Q: The target is odorant binding protein 25 from Cylas formicarius: MKILLAVAYLMASVYAETLTPEELSKFKKIREQCMQETAVDPALVKKMQQHQFDEKLKDFLFCTYTRLGYQNEAGEIQGENVKALIARKFNKELADQAEMLCFKMKNTPQDTALAVSKCLCEHAPKDANFDDLF

The starting nanobody, numbered sequentially along its chain, is: QVQLQESGGGLVQAGGSLRLSCAASGSVENIEVMGWYRQAPGKQRELVAAIARDGDAGYANSVKGRFTISRDNAANTVYLQMNSLKPEDTAVYYCNVGQRLASGRLRFYWGQGTQVTVSS

Folding the sequences together gives this model.
């Protein structure tokens, strides 16, 4: 009985855990800084969390992606960092598929950031929480 | 609930071609993504190609320009056309599909694999 409860608790913890409080604080700070620096309309950022991606989001997304280590300044996707996070949050199969389908360079780093974000949301589980990825 | 049947593997000389097929049966609604992995002896299994329901496809760098993935959504079947085969392509090839459940989650299923052997 106690061993089964401990296993169930650990399994639930693993499936629920995505970011530590420290990681979440860092993400929220970067997000706020990038909203101010790019002057993006906060309403567009909120709609993005509802899977509605406006073209005006691309500068904001690139700002956050570079500071989070998802893109470098040349706009190259840091696929191992992004894939590792997806695998931790969901599973390896989804991370593999996301990399294969979504990690594609576009004409500009900003267009790349927007396209990757749209693609990840499109292929994600519908009940997935993306607040800690964008 | 989803069963996968691969076919089309075999022995081929370098420079040759093979076409792999994988048909999904059972509870096959909402198959969102289909793909091919391969595993060579002593190596880790790797994703070779993937294709979404809308036909958007991606490839591993080692096979770009030589392999083409396609799918027939009505038949729930995915194909891998392998051209200009090299001995390095020798592996067991596994079909993999991701089904979207009512909850919105993706569940992944694996085939048993089909051997591809490319002789020099």
């Amino acid at each position: 009985m106690k061993i089964l409860l401990a296993v169930a608790y650990l399994m639930a913890s693993v499936y629920a855990e995505t970011l530590t409080p420290e990681e979440l604080s860092k993400f929220k700070k970067i997000r706020e800084q990038c909203m101010q620096e790019t002057a993006v309309d906060p309403a567009l950022v909120k709609k993005m969390q509802q899977h509605q991606f406006d073209e005006k989001l691309k500068d904001f997304l690139f700002c956050t992606y570079t500071r989070l280590g998802y893109q470098n300044e040349a706009g190259e996707i840091q696929g191992e960092n992004v894939k590792a996070l997806i695998a931790r949050k969901f599973n390896k199969e989804l991370a593999d598929q996301a990399e294969m389908l979504c990690f594609k360079m576009k004409n500009t780093p900003q267009d790349t950031a927007l396209a990757v974000s749209k693609c990840l949301c499109e292929h994600a589980p519908k009940d997935a929480n993306f607040d800690d990825l964008f | 609930q989803v069963q996968l049947q691969e076919s089309g593997g075999g022995l081929v000389q370098a420079g040759g071609s093979l076409r792999l097929s994988c048909a999904a049966s059972g509870s096959v609604e909402n198959i969102e993504v289909m793909g091919w992995y391969r595993q060579a002896p002593g190596k880790q299994r790797e994703l070779v190609a993937a294709i979404a329901r809308d036909g958007d496809a991606g490839y591993a760098n080692s096979v770009k320009g030589r392999f083409t993935i396609s799918r027939d959504n009505a038949a729930n079947t995915v194909y891998l056309q392998m051209n200009s085969l090299k001995p390095e392509d020798t592996a067991v090839y596994y079909c993999n599909v991701g089904q979207r459940l009512a909850s919105g989650r993706l569940r992944f299923y694996w085939g048993q694999g089909t051997q591809v052997t490319v002789s020099s």

A: Every structure and binding outcome here comes from computation, not experiment.

Q: The first edit is G to I at position 58, in CDR2, where the glycine grazes the target's M100 and L101. Might this mutant be expected to bind more poorly?

A: Yes, much poorer binding is expected, and the mutant has no reliable pose. There may be no room for a branched side chain so close to the target's helix.

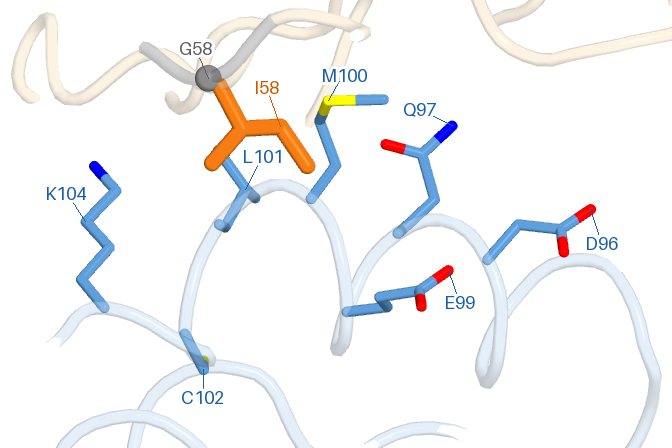
G to I at position 58, overlaid on the parent's pose near target M100 and L101, with the old side chain gray, the new one orange and target residues blue. Only one of the repeated predictions is pictured each time, with dashes for its possible hydrogen bonds; only those that persist from model to model count as bonds in the text.

Q: Next is G to P at position 104, in CDR3, where the glycine shares a backbone hydrogen bond with target K126. Is predicted binding increased, decreased or unchanged?

A: Essentially unchanged, so the parent sequence stays. Proline, which has no amide hydrogen, loses that bond and only brushes target F90, P125 and A128. New packing elsewhere may compensate: binder A50 meets target Q97, and binder F108 meets target N91.

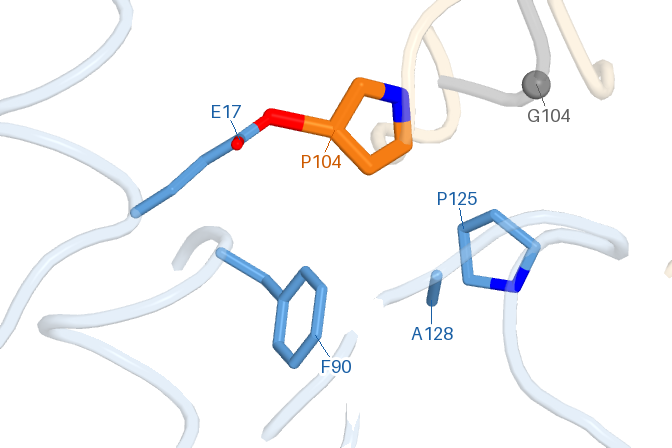
G to P at position 104 near target F90, P125 and A128, with the parent overlaid on the mutant's pose.

Q: What does G to Y at position 58, the glycine beside target M100 and L101, do to binding strength?

A: Predicted strength falls sharply, and no dependable pose emerges. An aromatic ring could suit those nonpolar neighbors, but it probably does not fit.

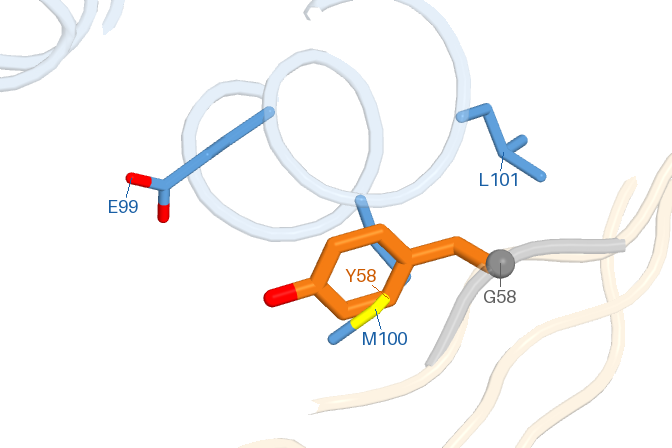
G to Y at position 58, overlaid on the parent's pose near target E99, M100 and L101.

Q: True or false: G to L at position 58, replacing the same lightly touching glycine, changes binding very little.

A: False; modelled binding deteriorates badly, with no trustworthy placement. Leucine branches farther from the backbone than isoleucine, so branch position is unlikely to be the problem.

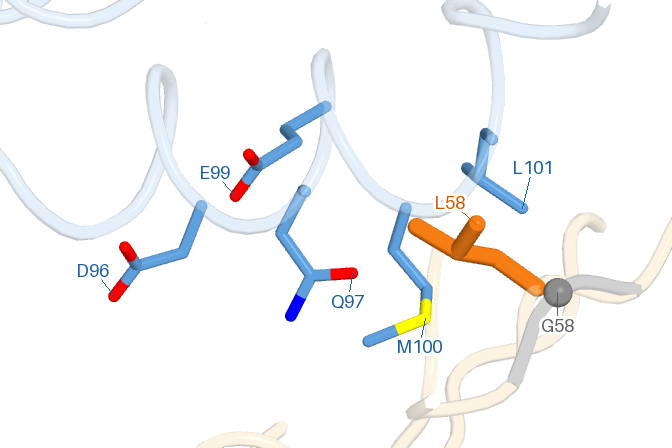
G to L at position 58, overlaid on the parent's pose near target Q97, M100 and L101.

Q: In CDR3, binder R105 lightly touches target P125 and D127. Does R to G at position 105 cost anything?

A: No, predicted binding holds, and the parent sequence is kept. The glycine still skims target P125, and binder D54 no longer sits near the like charge of target E122. The arginine seems to contribute little in this pose.

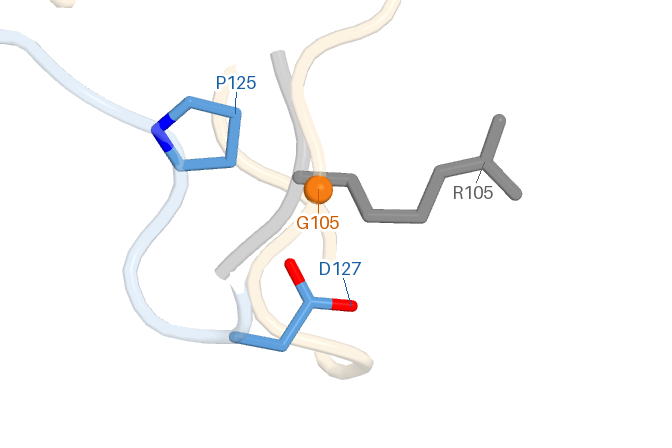
R to G at position 105, with target P125 and D127.

Q: Is G to R at position 58, where the glycine just reaches target M100 and L101, likely to hurt the interaction?

A: Yes, it is predicted to hurt greatly, leaving no credible pose. A flexible, charged side chain fares like the hydrophobic ones. This suggests a need for glycine's small size or backbone freedom.

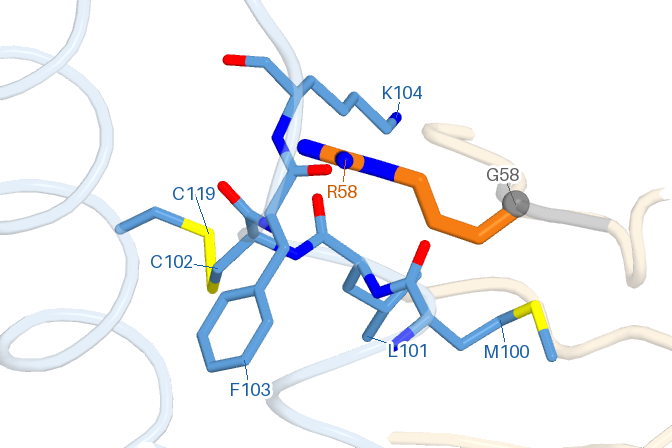
G to R at position 58, overlaid on the parent's pose near target M100, L101 and K104.

Q: One mutant combines A to L at position 57 with N to G at position 96. In CDR2, the A57 backbone hydrogen bonds to target K104, and in CDR3, N96 hydrogen bonds to target Q97. Should we expect poorer binding?

A: Yes, far poorer binding is expected, and the pose is uncertain. Removing the asparagine's hydrogen bond could matter, as could the leucine's bulk, but their effects cannot be separated.

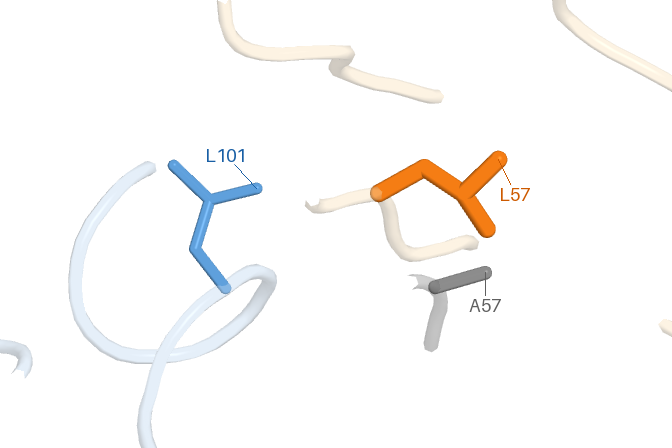
A to L at position 57, with target L101.

Q: Two CDR3 edits come together: R to I at position 100 and S to G at position 103. Binder R100 hydrogen bonds to the backbone of target A124 and rests against the similarly charged target K126. Binder S103 grazes target D127. How would you classify the effect?

A: Predicted binding is about unchanged, and neither edit is kept. Binder I100 lies against target P125, while G103 still grazes target D127. Binder A52, L106 and F108 gain packing with target H123, L94 and N91, respectively. Added packing and relief of charge repulsion may offset the lost hydrogen bond.

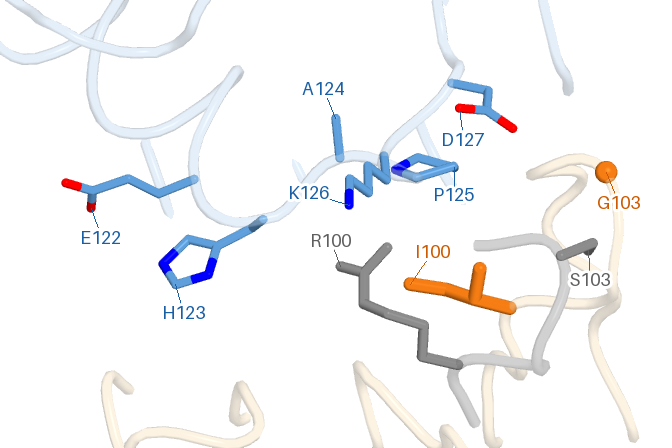
R to I at position 100 and S to G at position 103, with target A124, P125, K126 and D127.

Q: What is the impact of A to Y at position 57, whose backbone hydrogen bonds to target K104?

A: Predicted binding strength increases, and this mutant becomes the parent sequence. The backbone bond survives. Binder D56 trades its salt bridge with target K104 for a hydrogen bond to target H123, and binder A50 loses its packing against target L101. The ring has no clear contact of its own, so the contacts do not readily explain the gain.

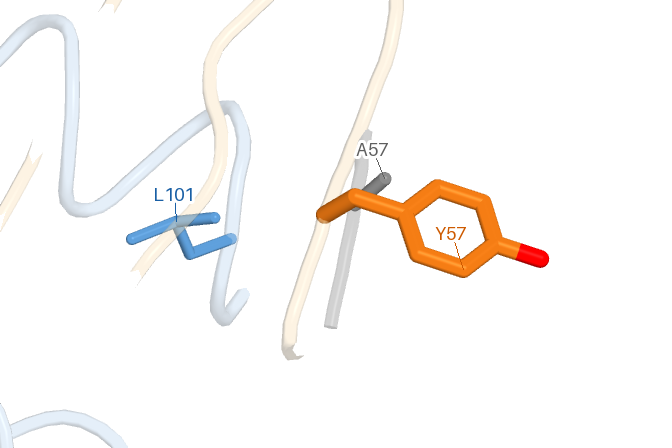
A to Y at position 57, with target L101.

Q: In CDR2, binder A50 rests on target M100, and Y57 has that backbone bond to target K104. True or false: A to G at position 50 with Y to G at position 57 changes little.

A: False; predicted binding becomes far worse, with no convincing pose. Two extra glycines may loosen CDR2 and remove useful packing, though neither edit can be blamed individually.

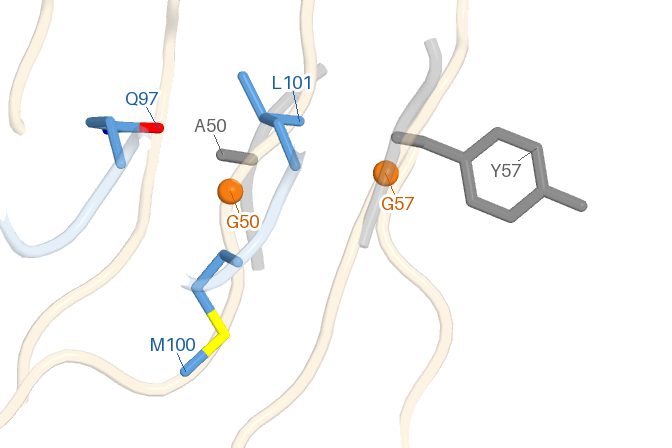
A to G at position 50 and Y to G at position 57, with target Q97, M100 and L101.

Q: With Y57 in the parent sequence, binder G58 still brushes target M100 and L101. Does G to R at position 58 cost anything here?

A: Yes, the predicted loss is large, and the model finds no settled pose. The neighboring tyrosine apparently makes arginine no easier to accommodate.

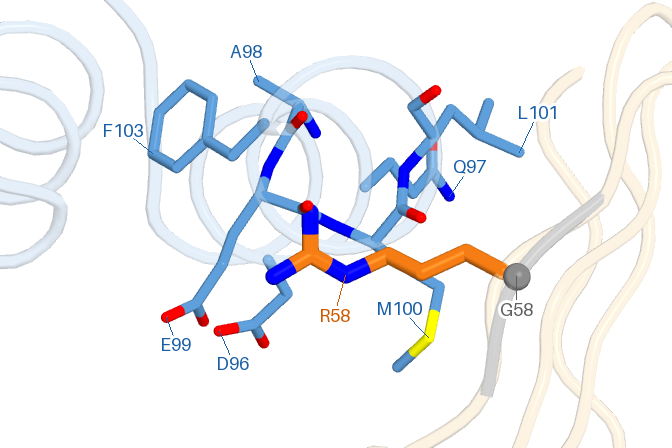
G to R at position 58, overlaid on the parent's pose near target Q97, M100 and L101.

Q: In CDR1, binder V33 sits against target Q97. Would V to S at position 33 hurt the interaction?

A: No, the predicted interaction stays about the same, and valine is retained. Serine hydrogen bonds to target Q97, while binder Y37 loses its packing against target D96. Glutamine can offer either a packing surface or a polar partner, which may explain the even trade.

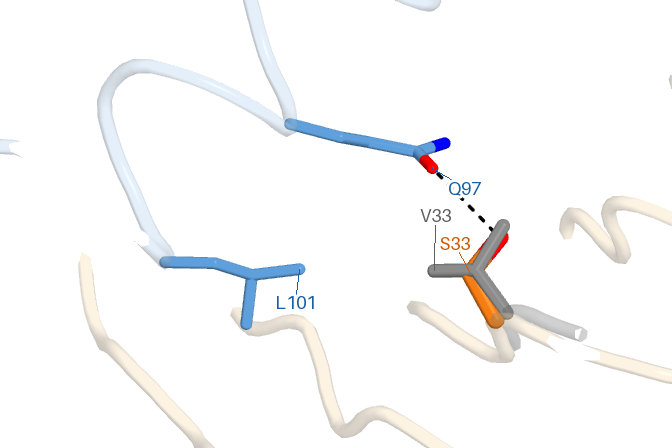
V to S at position 33, with target Q97 and L101.

Q: In CDR3, binder F108 lies against target E93, L94 and Q97. Might F to Y at position 108 bind more poorly?

A: No, it is predicted to bind better, and it joins Y57 in the parent sequence. The ring keeps target E93 and L94 but leaves Q97. Binder Y37, in the framework, gives up target D96 and hydrogen bonds to Q97 instead. Binder V33 gains packing with target L101, and binder D56 loses its bond to target H123. The new hydroxyl has no evident partner, so the benefit may come from this rearrangement.

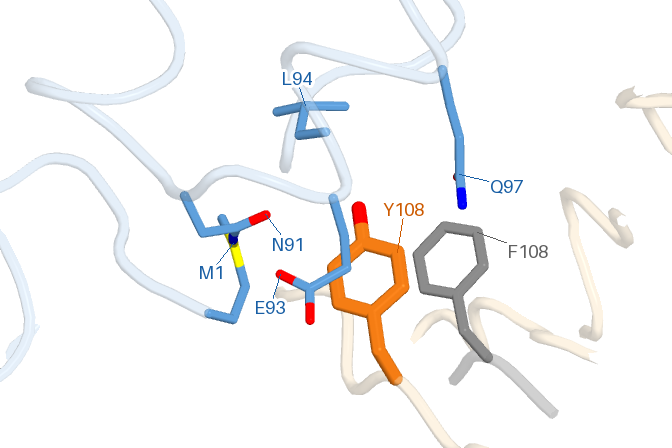
F to Y at position 108, with target E93, L94 and Q97.

Q: With Y57 and Y108 present, G58 remains in slight contact with target M100 and L101. Does G to R at position 58 raise, lower or preserve binding?

A: It lowers predicted binding steeply, again without a reliable pose. The same result in each background suggests a local constraint.

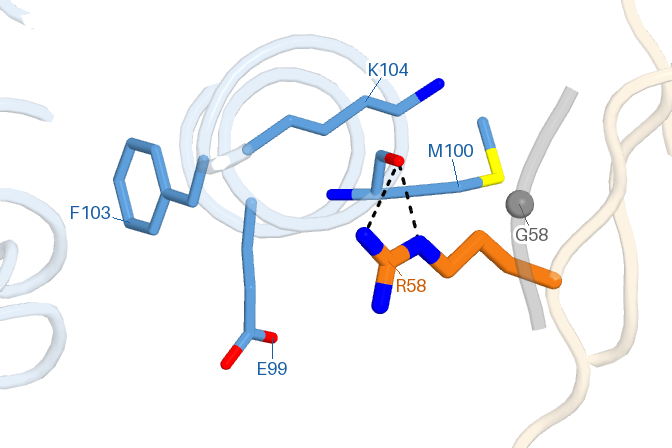
G to R at position 58, overlaid on the parent's pose near target E99, M100 and K104.

Q: Now take E to N at position 32 with Y to P at position 108. In CDR1, E32 has no steady target contact, while Y108 lies against target E93 and L94. What happens to binding strength?

A: It is predicted to increase, and both edits are kept. The pose shifts. Binder N32 hydrogen bonds to the backbone of target E122 and A124 and rests against H123, while P108 retains only target E93. Binder V33, A50 and A52 gain packing with target L94, Q97 and H123, respectively. Binder R100 and G104 lose their bonds to the target backbone at A124 and K126. A neutral amide plausibly suits the area near target E122 better than a carboxylate, and proline may reshape CDR3, but neither edit is tested alone.

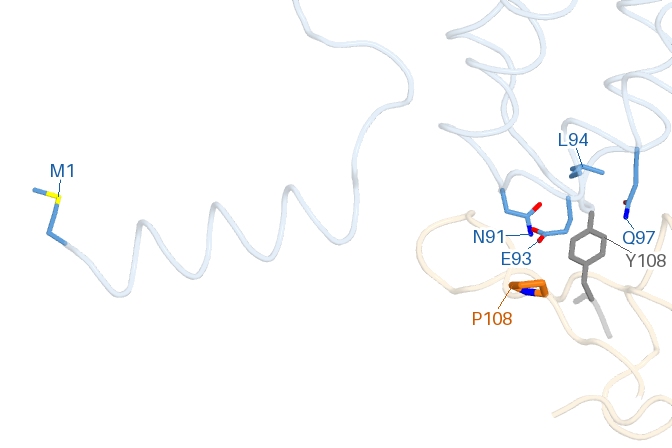
Y to P at position 108, with target N91, E93, L94 and Q97.

Q: Which design is best overall?

A: That last mutant, which carries N32, Y57 and P108. It has a confidently modelled interface and is predicted to bind far better than the start: QVQLQESGGGLVQAGGSLRLSCAASGSVENINVMGWYRQAPGKQRELVAAIARDGDYGYANSVKGRFTISRDNAANTVYLQMNSLKPEDTAVYYCNVGQRLASGRLRPYWGQGTQVTVSS

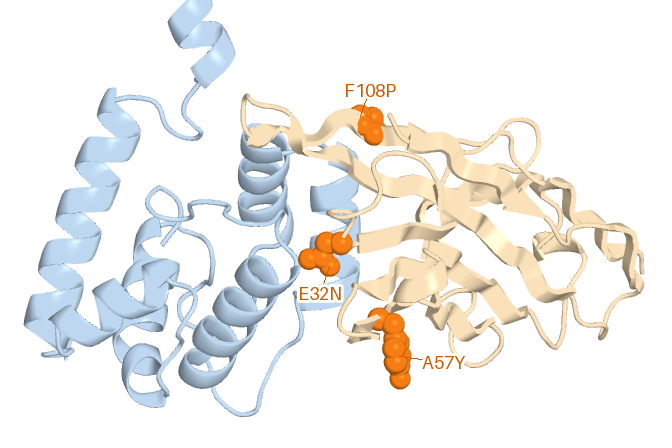
The final complex, with the target pale blue, the binder pale orange and side chains that differ from the start as orange spheres.

Q: What does this target want from a binder?

A: The predictions favor a mixed nonpolar and polar surface along the target helix from E93 to L101. Binder V33, L47 and A50 supply aliphatic packing, Y37 and N96 hydrogen bond to target Q97, and P108 and W110 cover target E93.

On either side, they favor hydrogen bonds to the target's backbone. Binder N32 reaches target E122 and A124, R100 reaches target K126, and R105 reaches target A87 and R88. Binder L106 bonds to target F90 and N91 while packing against L94 and P125. Binder A52, D54 and D56 gather around target H123. The tolerance seen at binder positions 100 and 105 predates the pose shift and may no longer apply.

The predictions also favor tyrosine over alanine at binder position 57, and above all glycine at 58, where I, L, Y and R all fare badly. They argue against pairing L57 with G96, or G50 with G57.